The target is a helicase associated domain-containing protein from Micrococcaceae.

Target sequence: MTSWNISRHPEWDQLLLAGITVREIAELCHRGPATIHYHLRRREHYEPGFRAKHEAAVAARNKNRPSSIWRRQATELAAFHAEHKRLPRSTGDRAERSLHHWLAAQRKEFQSGQLPAAKIMLLQDVPDWHIDPRQRELDERWSDRFEALVQYVAENGQFPRYRTYTSAKEHSLGIWLHNQRQRRTEGKLAAWRRDALDHELAGWRSYS

Starting nanobody, numbered sequentially along the chain: EVQLVESGGGLVQAGGSLRLSCVASGIISGFYSMAWYRQPPGNERDWVATIMPDGTQYADSVKGRFTVSRDNAKNTLYLQMNSLEPEDTATYYCWDYDDFIWGQGTLVTVSS

The two are predicted to dock like this:
């Protein structure tokens, strides 16, 4: 804190540094824009570089503001979901395929941490927008098989066998478990799947 | 998108042979463990054969007559069916244990 007597409105300083414009502050605080402009000139005089910080924050805010084209796509996605109760697929008509590819791009940005909060907020009305429907189906099917394996081991006191099995259920679960072991050995088993197996099924790796 | 497409089915006389193919298209999780199943007319799907990285398994009804194999460079699963019997008449499906995907099926009809 460089000086208390330089700023009569530290609350305006916080708004300016957040990228709120002089015009917006004037409206929020019931003041004329000239009053806010005068305050900004005085802040710059006592703290050189303050105006540049404000302008950078405004530019960052505007850079992250969704375009009208983007907002239209988000509206079309919400309308699609409201009508069909599902996310758009790559196998639909041209309009559906366009929404599918647009949404896939949003998911990619979200997964990399590059999707701005303003866009995330506008997508919130579409359930599970950030989840690839095919990957969700695959993960749900994996989880169902995992739960069946956990139950099998709990009921039988041993892992299912795929060579000397005594039932179709044991055979299917035994092959499934063998696949998880092979994928782990090759470094191709997703970390959350490996962690689930490790947590619930001590000794599942069989290669100790 | 991942898809399995079977081919090679048709009409064959008892004692004959057919070779079925199942080709994967798109990016798949792997060709680790794959299976052939069959669905006789009016019945449930029955397991036929499984191929794993370290071996093969067969249903008792097809042992010695059917051979499962694969070509990983082509993402293709095969079923060589010899000494066919009328009881082998069915729609044959391939199955991927990792991607949980069935193919669309290929019809095999064995006439007496």
């Amino acid at each position: 804190m460089t000086s208390w007597n330089i700023s009569r409105h530290p609350e305006w300083d916080q708004l300016l540094l957040a990228g709120i414009t002089v015009r917006e502050i004037a409206e929020l605080c019931h003041r004329g824009p000239a009053t806010i402009h005068y305050h900004l000139r005085r802040r710059e005089h006592y703290e050189p570089g303050f105006r540049a910080k404000h302008e950078a924050a405004v530019a960052a805010r505007n850079k992250n503001r969704p375009s009208s084209i983007w907002r239209r796509q988000a509206t079309e996605l919400a309308a699609f979901h409201a009508e069909h109760k599902r996310l758009p697929r790559s196998t639909g008509d041209r309009a559906e395929r366009s929404l599918h590819h647009w949404l896939a791009a949003q998911r990619k940005e979200f997964q990399s941490g590059q999707l701005p909060a303003a866009k995330i907020m506008l997508l919130q009305d579409v359930p599970d927008w950030h989840i690839d429907p095919r990957q969700r189906e695959l993960d749900e099917r994996w989880s169902d098989r995992f739960e069946a394996l956990v139950q099998y081991v709990a009921e039988n006191g041993q892992f299912p066998r795929y060579r000397t099995y005594t039932s179709a259920k044991e055979h299917s679960l035994g092959i499934w478990l063998h696949n998880q072991r092979q994928r782990r050995t090759e470094g191709k088993l997703a970390a959350w799947r490996r962690d689930a197996l490790d947590h619930e099924l001590a000794g599942w790796r069989s290669y100790s | 998108e991942v898809q399995l497409v079977e081919s090679g089915g048709g009409l064959v006389q008892a004692g004959g042979s057919l070779r079925l193919s199942c080709v994967a298209s798109g990016i798949i999780s792997g060709f680790y463990s794959m299976a052939w199943y069959r669905q006789p007319p009016g019945n449930e799907r029955d397991w036929v054969a499984t191929i794993m990285p370290d071996g093969t398994q067969y249903a008792d009804s097809v042992k010695g007559r059917f051979t499962v194999s694969r070509d990983n460079a082509k993402n293709t699963l095969y079923l060589q069916m010899n000494s066919l019997e009328p009881e082998d008449t069915a729609t044959y499906y391939c199955w991927d244990y990792d991607d949980f995907i069935w193919g669309q099926g290929t019809l095999v009809t064995v006439s007496s």

All structures and binding outcomes here are computed by a model, not measured.

## Round 1: positions 30, 32 and 54

What happens when the binder changes Gly30 to Val and Tyr32 to Lys in CDR1, and Asp54 to Met in CDR2?

Predicted affinity falls sharply, and no reliable complex emerges. In the parent sequence, Tyr32 lies against the target's Gln182, Arg183 and Glu186, hydrogen bonding to the last. Asp54 hydrogen bonds to target Tyr162 and His178 and pairs with Arg163. Losing either the ring or the negative charge could be costly.

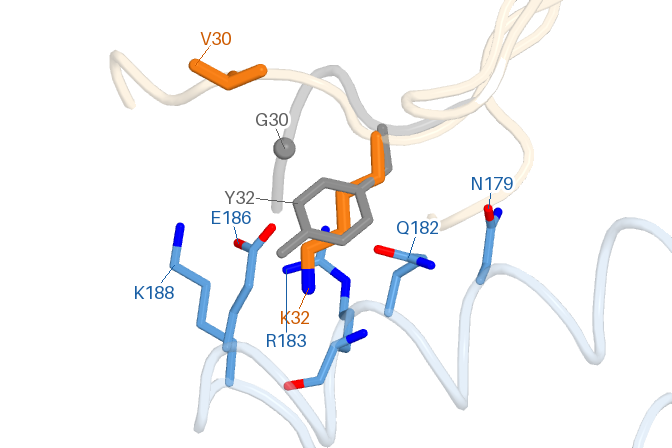
Tyr32 to Lys and Gly30 to Val, overlaid on the parent pose near target Arg183 and Glu186, with old side chains gray, new ones orange and target residues blue. Each close-up shows one of several predicted models, with close polar atoms joined by dashes; the text follows the consensus of the predictions, so the two can differ.

## Round 2: positions 29, 32 and 98

What about Ser29 to Pro and Tyr32 to Arg in CDR1, with Asp98 to Gln in CDR3?

This is expected to be a much weaker binder, and it cannot be placed with confidence. Gln cannot keep the salt bridge from Asp98 to target Arg183, and Arg32 may repel that same arginine.

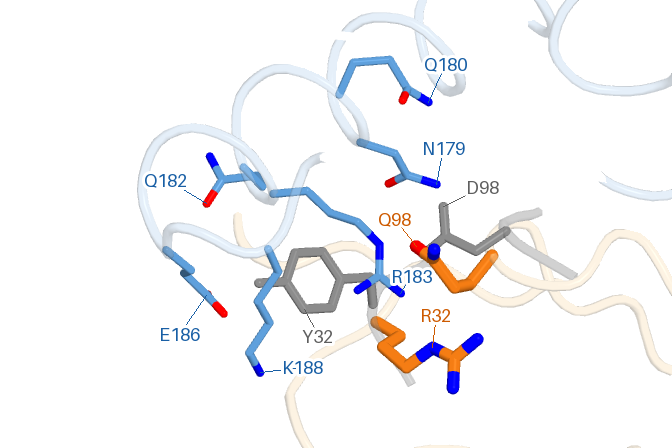
Asp98 to Gln and Tyr32 to Arg, overlaid on the parent pose near target Asn179 and Arg183.

## Round 3: positions 29, 33 and 100

How does the binder respond to Ser29 to Phe and Ser33 to Pro in CDR1, plus Phe100 to Asp in CDR3?

It underperforms badly in silico, without a convincing binding mode. In the parent sequence, Ser29 makes a backbone hydrogen bond to target Arg183, Ser33 bonds to Asn179, and Phe100 rests against Arg145. Any of these changes could be responsible.

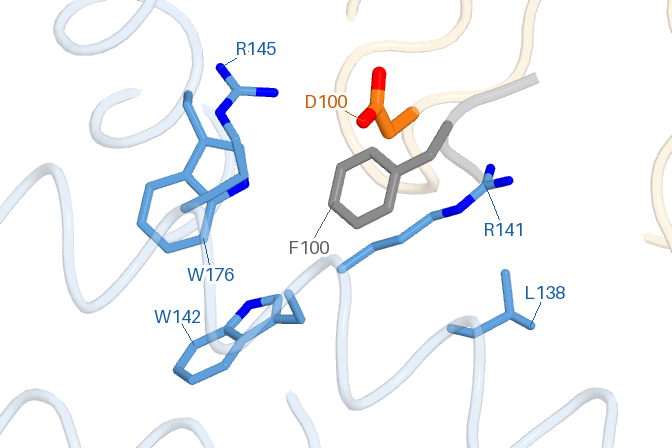
Phe100 to Asp, beside target Arg141, Arg145 and Trp176.

## Round 4: positions 57, 99 and 100

What follows from Gln57 to Leu in CDR2, with Asp99 to Leu and Phe100 to Tyr in CDR3?

The set is predicted to be neutral and is not kept. Leu57 touches target Tyr162 but gives up hydrogen bonds to its backbone and to His171. Where Asp99 only grazes the target, Leu99 meets Leu138 and makes a backbone bond to Arg141, while Tyr100 adds a hydrogen bond to Trp176. Gains and losses may cancel.

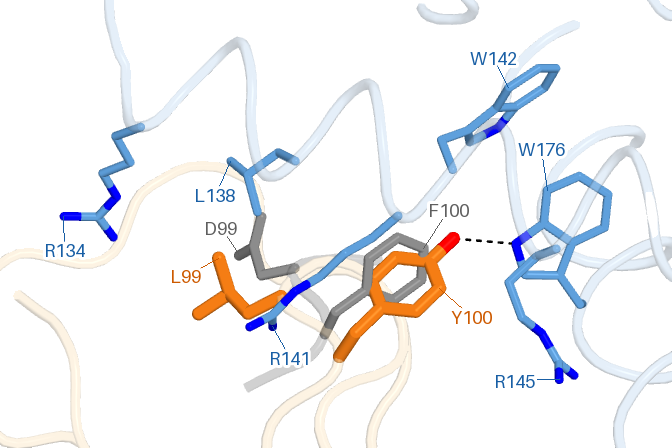
Phe100 to Tyr and Asp99 to Leu, near target Leu138, Arg141 and Trp176.

## Round 5: positions 32, 50 and 54

How does Tyr32 to Thr fare alongside two CDR2 changes, Thr50 to Ile and Asp54 to Thr?

The variant is predicted to bind far more weakly, and its placement is uncertain. Threonine supplies neither the broad ring of Tyr32 nor the charge of Asp54, and Ile50 adds bulk where Thr50 meets target Ile175. The overlap with round 1 suggests that positions 32 and 54 matter, without isolating either.

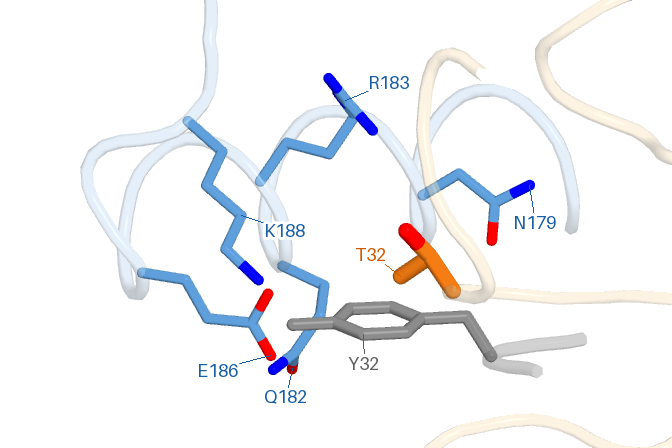
Tyr32 to Thr, facing target Gln182, Arg183 and Glu186.

## Round 6: position 99

What does Asp99 to Glu do on its own?

Predicted affinity rises, and this becomes the parent sequence. Asp99 only brushes target Leu138 and Arg141, whereas Glu99 forms a salt bridge with Arg134. The extra methylene probably brings the same charge within reach of a partner.

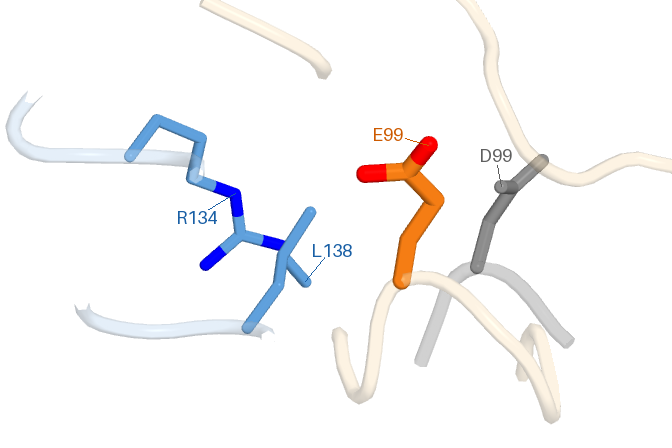
Asp99 to Glu, with target Arg134 and Leu138.

## Round 7: positions 57, 99 and 100

What comes of combining Gln57 to Leu, Glu99 to Leu and Phe100 to Ser?

The combination is predicted to be deleterious and is dropped. Leu57 again loses its hydrogen bonds, and Leu99 trades the salt bridge for contacts with target Leu138 and Arg141. In the current parent sequence, Phe100 nestles among target Arg141, Trp142, Arg145 and Trp176, but Ser100 offers only a hydrogen bond to Arg145. The contrast with round 4 suggests that serine is too small here.

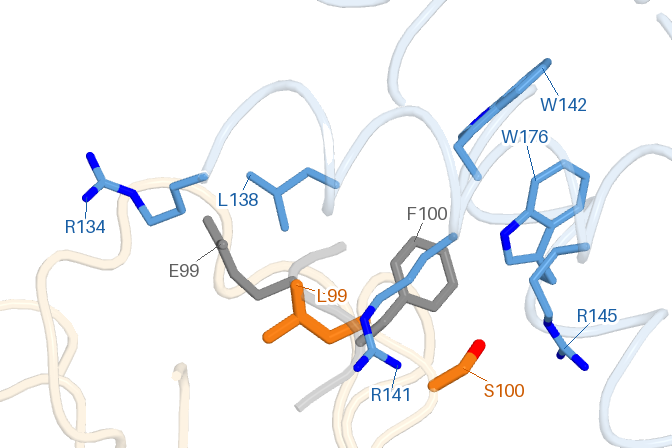
Phe100 to Ser and Glu99 to Leu, near target Leu138, Arg141 and Arg145.

## Round 8: position 33

What is the effect of Ser33 to Leu in CDR1?

Predicted affinity falls steeply, leaving no trustworthy pose. Leucine lacks the hydroxyl that bonds to target Asn179, and it may also be too bulky for the site.

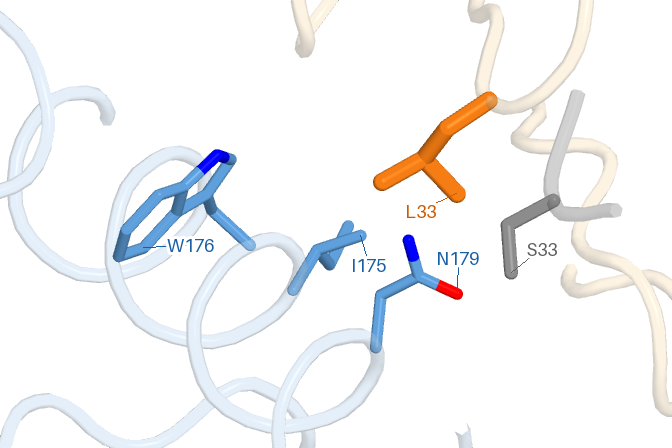
Ser33 to Leu, beside target Ile175, Trp176 and Asn179.

## Round 9: position 33

And what is the effect of Ser33 to Thr?

This variant is predicted to bind more tightly and becomes the parent sequence. Threonine keeps the hydrogen bond to target Asn179 and also packs against it, plausibly through its added methyl group. Elsewhere, binder Pro53 and Asp54 gain contacts with target Gln182, and binder Tyr97 with target Trp176.

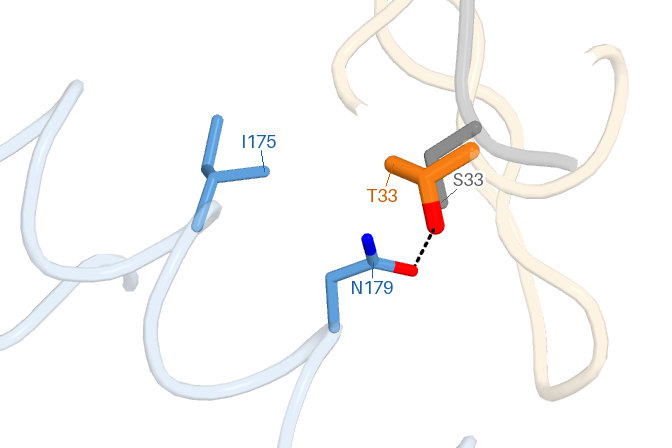
Ser33 to Thr, beside target Ile175 and Asn179.

## Round 10: position 100

How does Phe100 to His compare?

Predicted affinity holds about level, so Phe stays. Histidine still lies against target Arg141, Trp142 and Arg145 and hydrogen bonds to Trp176. Binder Glu99 loses its salt bridge to target Arg134, perhaps offsetting the new bond.

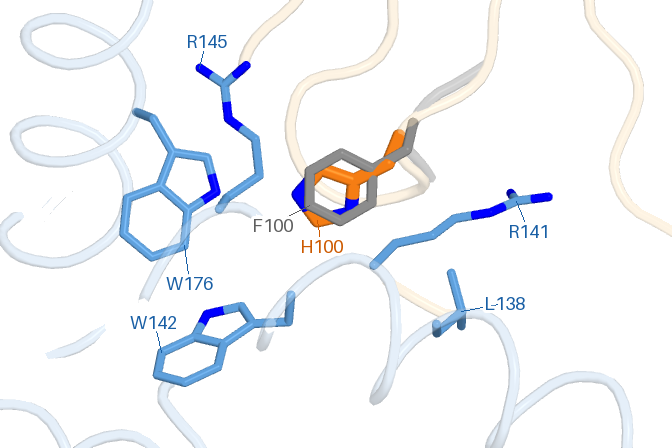
Phe100 to His, among target Arg141, Trp142, Arg145 and Trp176.

## Round 11: position 28

Where does Ile28 to Leu in CDR1 lead?

The change is predicted to be neutral and is set aside. Both side chains touch target Arg134 and Leu138, as might be expected of hydrophobic isomers.

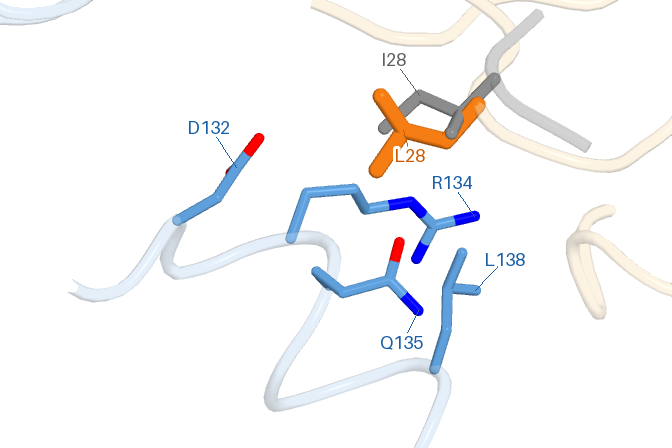
Ile28 to Leu, near target Arg134 and Leu138.

## Round 12: positions 30, 99 and 100

What happens with Gly30 to Asp, Glu99 to Leu and Phe100 to Gln together?

The variant outperforms the parent sequence in silico, and all three changes carry forward. Gly30 scarcely reaches target Arg183, but Asp30 forms a salt bridge with it, although binder Ser29 loses its bond there. Leu99 exchanges the bridge to target Arg134 for hydrophobic contact with Leu138 and a backbone bond to Arg141.

Gln100 gives up much of the ring's packing but still lies along target Arg141, hydrogen bonding to its backbone and to Arg145. A long polar side chain seems able to serve here, though no single change can take the credit.

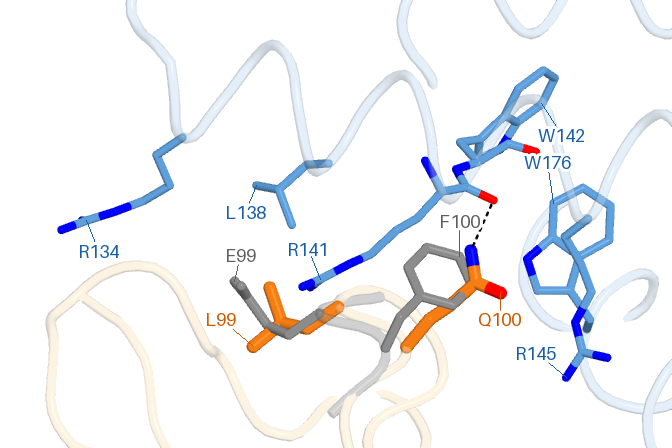
Phe100 to Gln and Glu99 to Leu, near target Leu138, Arg141 and Arg145.

## Round 13: position 53

What does Pro53 to Lys in CDR2 do?

It performs about the same in silico, and Pro remains. Proline's contact with target Gln182 gives way to a salt bridge with Glu186. Binder Tyr32 and Leu99 lose their packing against target Asn179 and Leu138, respectively, which may cancel the gain.

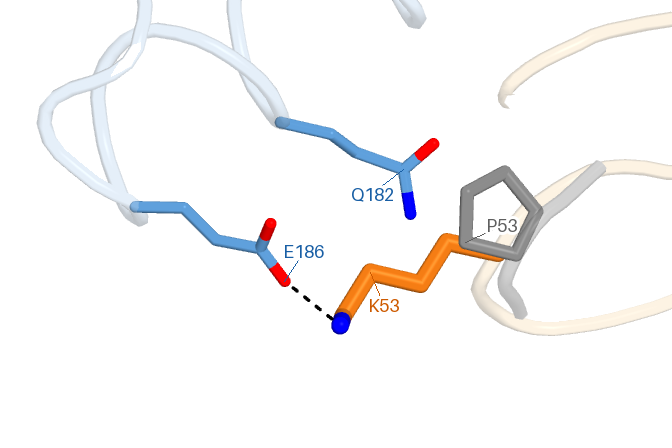
Pro53 to Lys, with target Gln182 and Glu186.

## Round 14: positions 32, 97 and 98

How does Tyr32 to Asp fare with the CDR3 changes Tyr97 to Thr and Asp98 to Glu?

The result is expected to be a far weaker binder, and it docks differently. Asp32 merely grazes target Arg141, Thr97 meets Ser172 instead of Ile175 and Trp176, and Glu98 pairs with Arg145 instead of Arg183. Removing two aromatic rings may cost the surfaces that hold the original orientation.

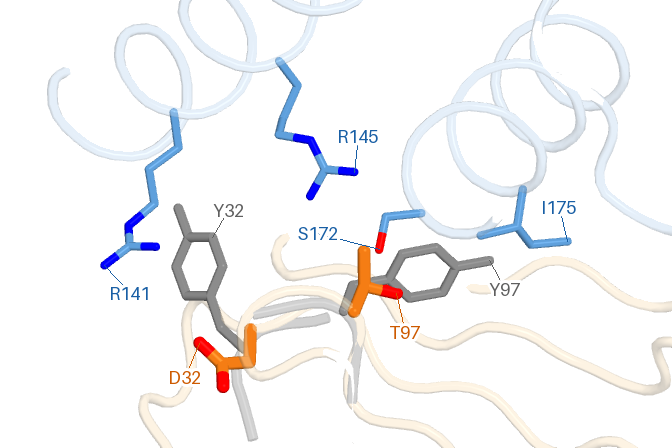
Tyr97 to Thr and Tyr32 to Asp, with the old binder overlaid on the new pose near target Arg141 and Ser172.

## Round 15: position 98

What about Asp98 to Pro alone?

It is predicted to be strongly deleterious. Proline loses both the hydrogen bond to target Asn179 and the salt bridge to Arg183, and binder Gln100 loses its bond to the target's Arg141 backbone. The carboxylate appears important, though proline may also distort the loop.

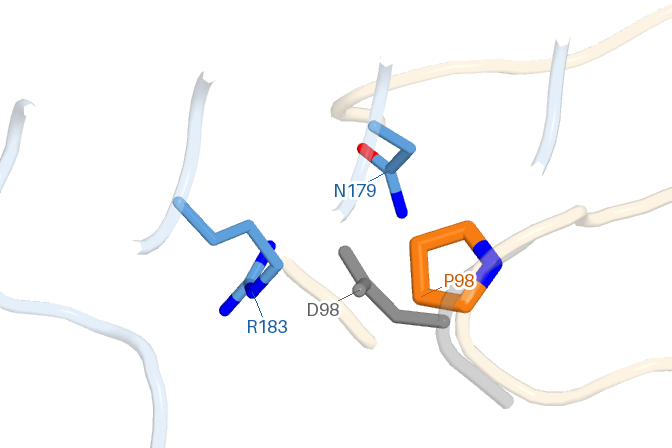
Asp98 to Pro, facing target Asn179 and Arg183.

## Round 16: positions 33, 50 and 101

What follows from one change per CDR: Thr33 to Val, Thr50 to Glu and Ile101 to Gln?

Predicted affinity falls a long way, with no dependable pose. Valine removes the hydroxyl that bonds to target Asn179, and Glu50 puts a charge where threonine meets hydrophobic target Ile175. Ile101 has only slight contact with target Arg141, but its part cannot be excluded.

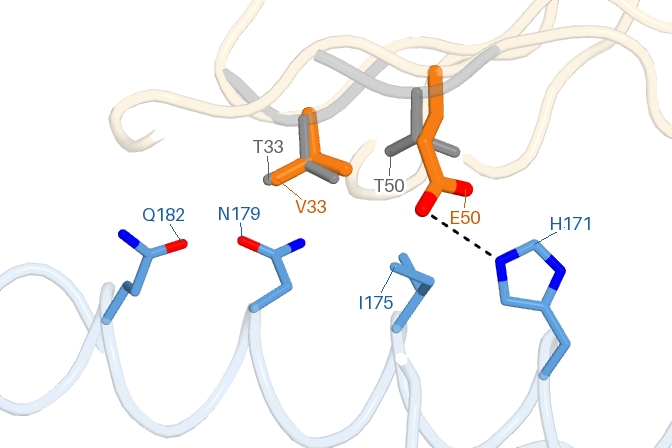
Thr33 to Val and Thr50 to Glu, near target Ile175 and Asn179.

## Round 17: position 28

How does Ile28 to Leu behave in the current parent sequence?

It is again predicted to be neutral and is not kept. Ile28 now only skims target Arg134 and Leu138, and leucine's fuller contact with Arg134 brings no clear benefit.

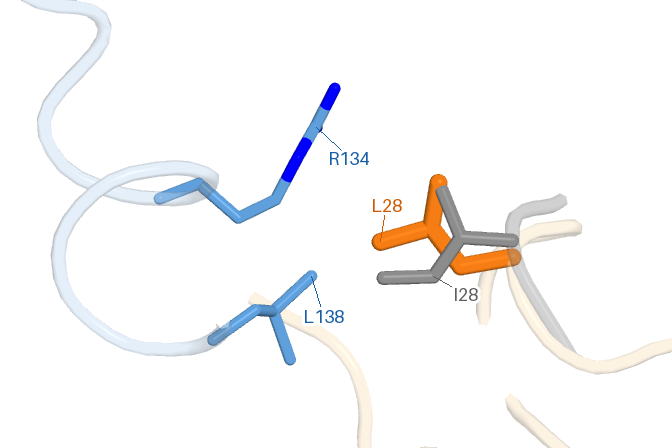
Ile28 to Leu, beside target Arg134 and Leu138.

## What the predictions favor

The best design comes from round 12 and carries Gly30 to Asp, Ser33 to Thr, Asp99 to Leu and Phe100 to Gln. It is predicted to bind far more tightly than the start, with moderate confidence in the modelled interface.

Final sequence: EVQLVESGGGLVQAGGSLRLSCVASGIISDFYTMAWYRQPPGNERDWVATIMPDGTQYADSVKGRFTVSRDNAKNTLYLQMNSLEPEDTATYYCWDYDLQIWGQGTLVTVSS

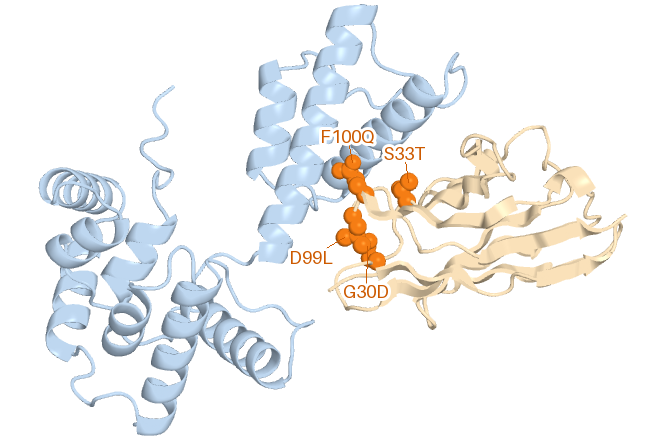
The final complex, with the target pale blue, the binder pale orange and side chains that differ from the start as orange spheres.

The predictions favor a close fit to the target helix bearing Ile175, Asn179 and Arg183. On the binder, that means acidic residues at 30 and 98 to meet the arginine, a small hydroxyl side chain at 33, preferably Thr, and probably aromatic rings at 32 and 97. Binder Thr50 stays against target Ile175, while polar Asp54 and Gln57 bond to target His178 and His171.

Toward target Arg134 through Arg145 there is more freedom. Binder position 99 can use Glu for a salt bridge or Leu for packing, and position 100 accepts a ring or, in the final combination, Gln. The predictions argue against Leu at 33 and Pro at 98 and, less directly, against shrinking 100, charging 50 or replacing Tyr32 and Asp54.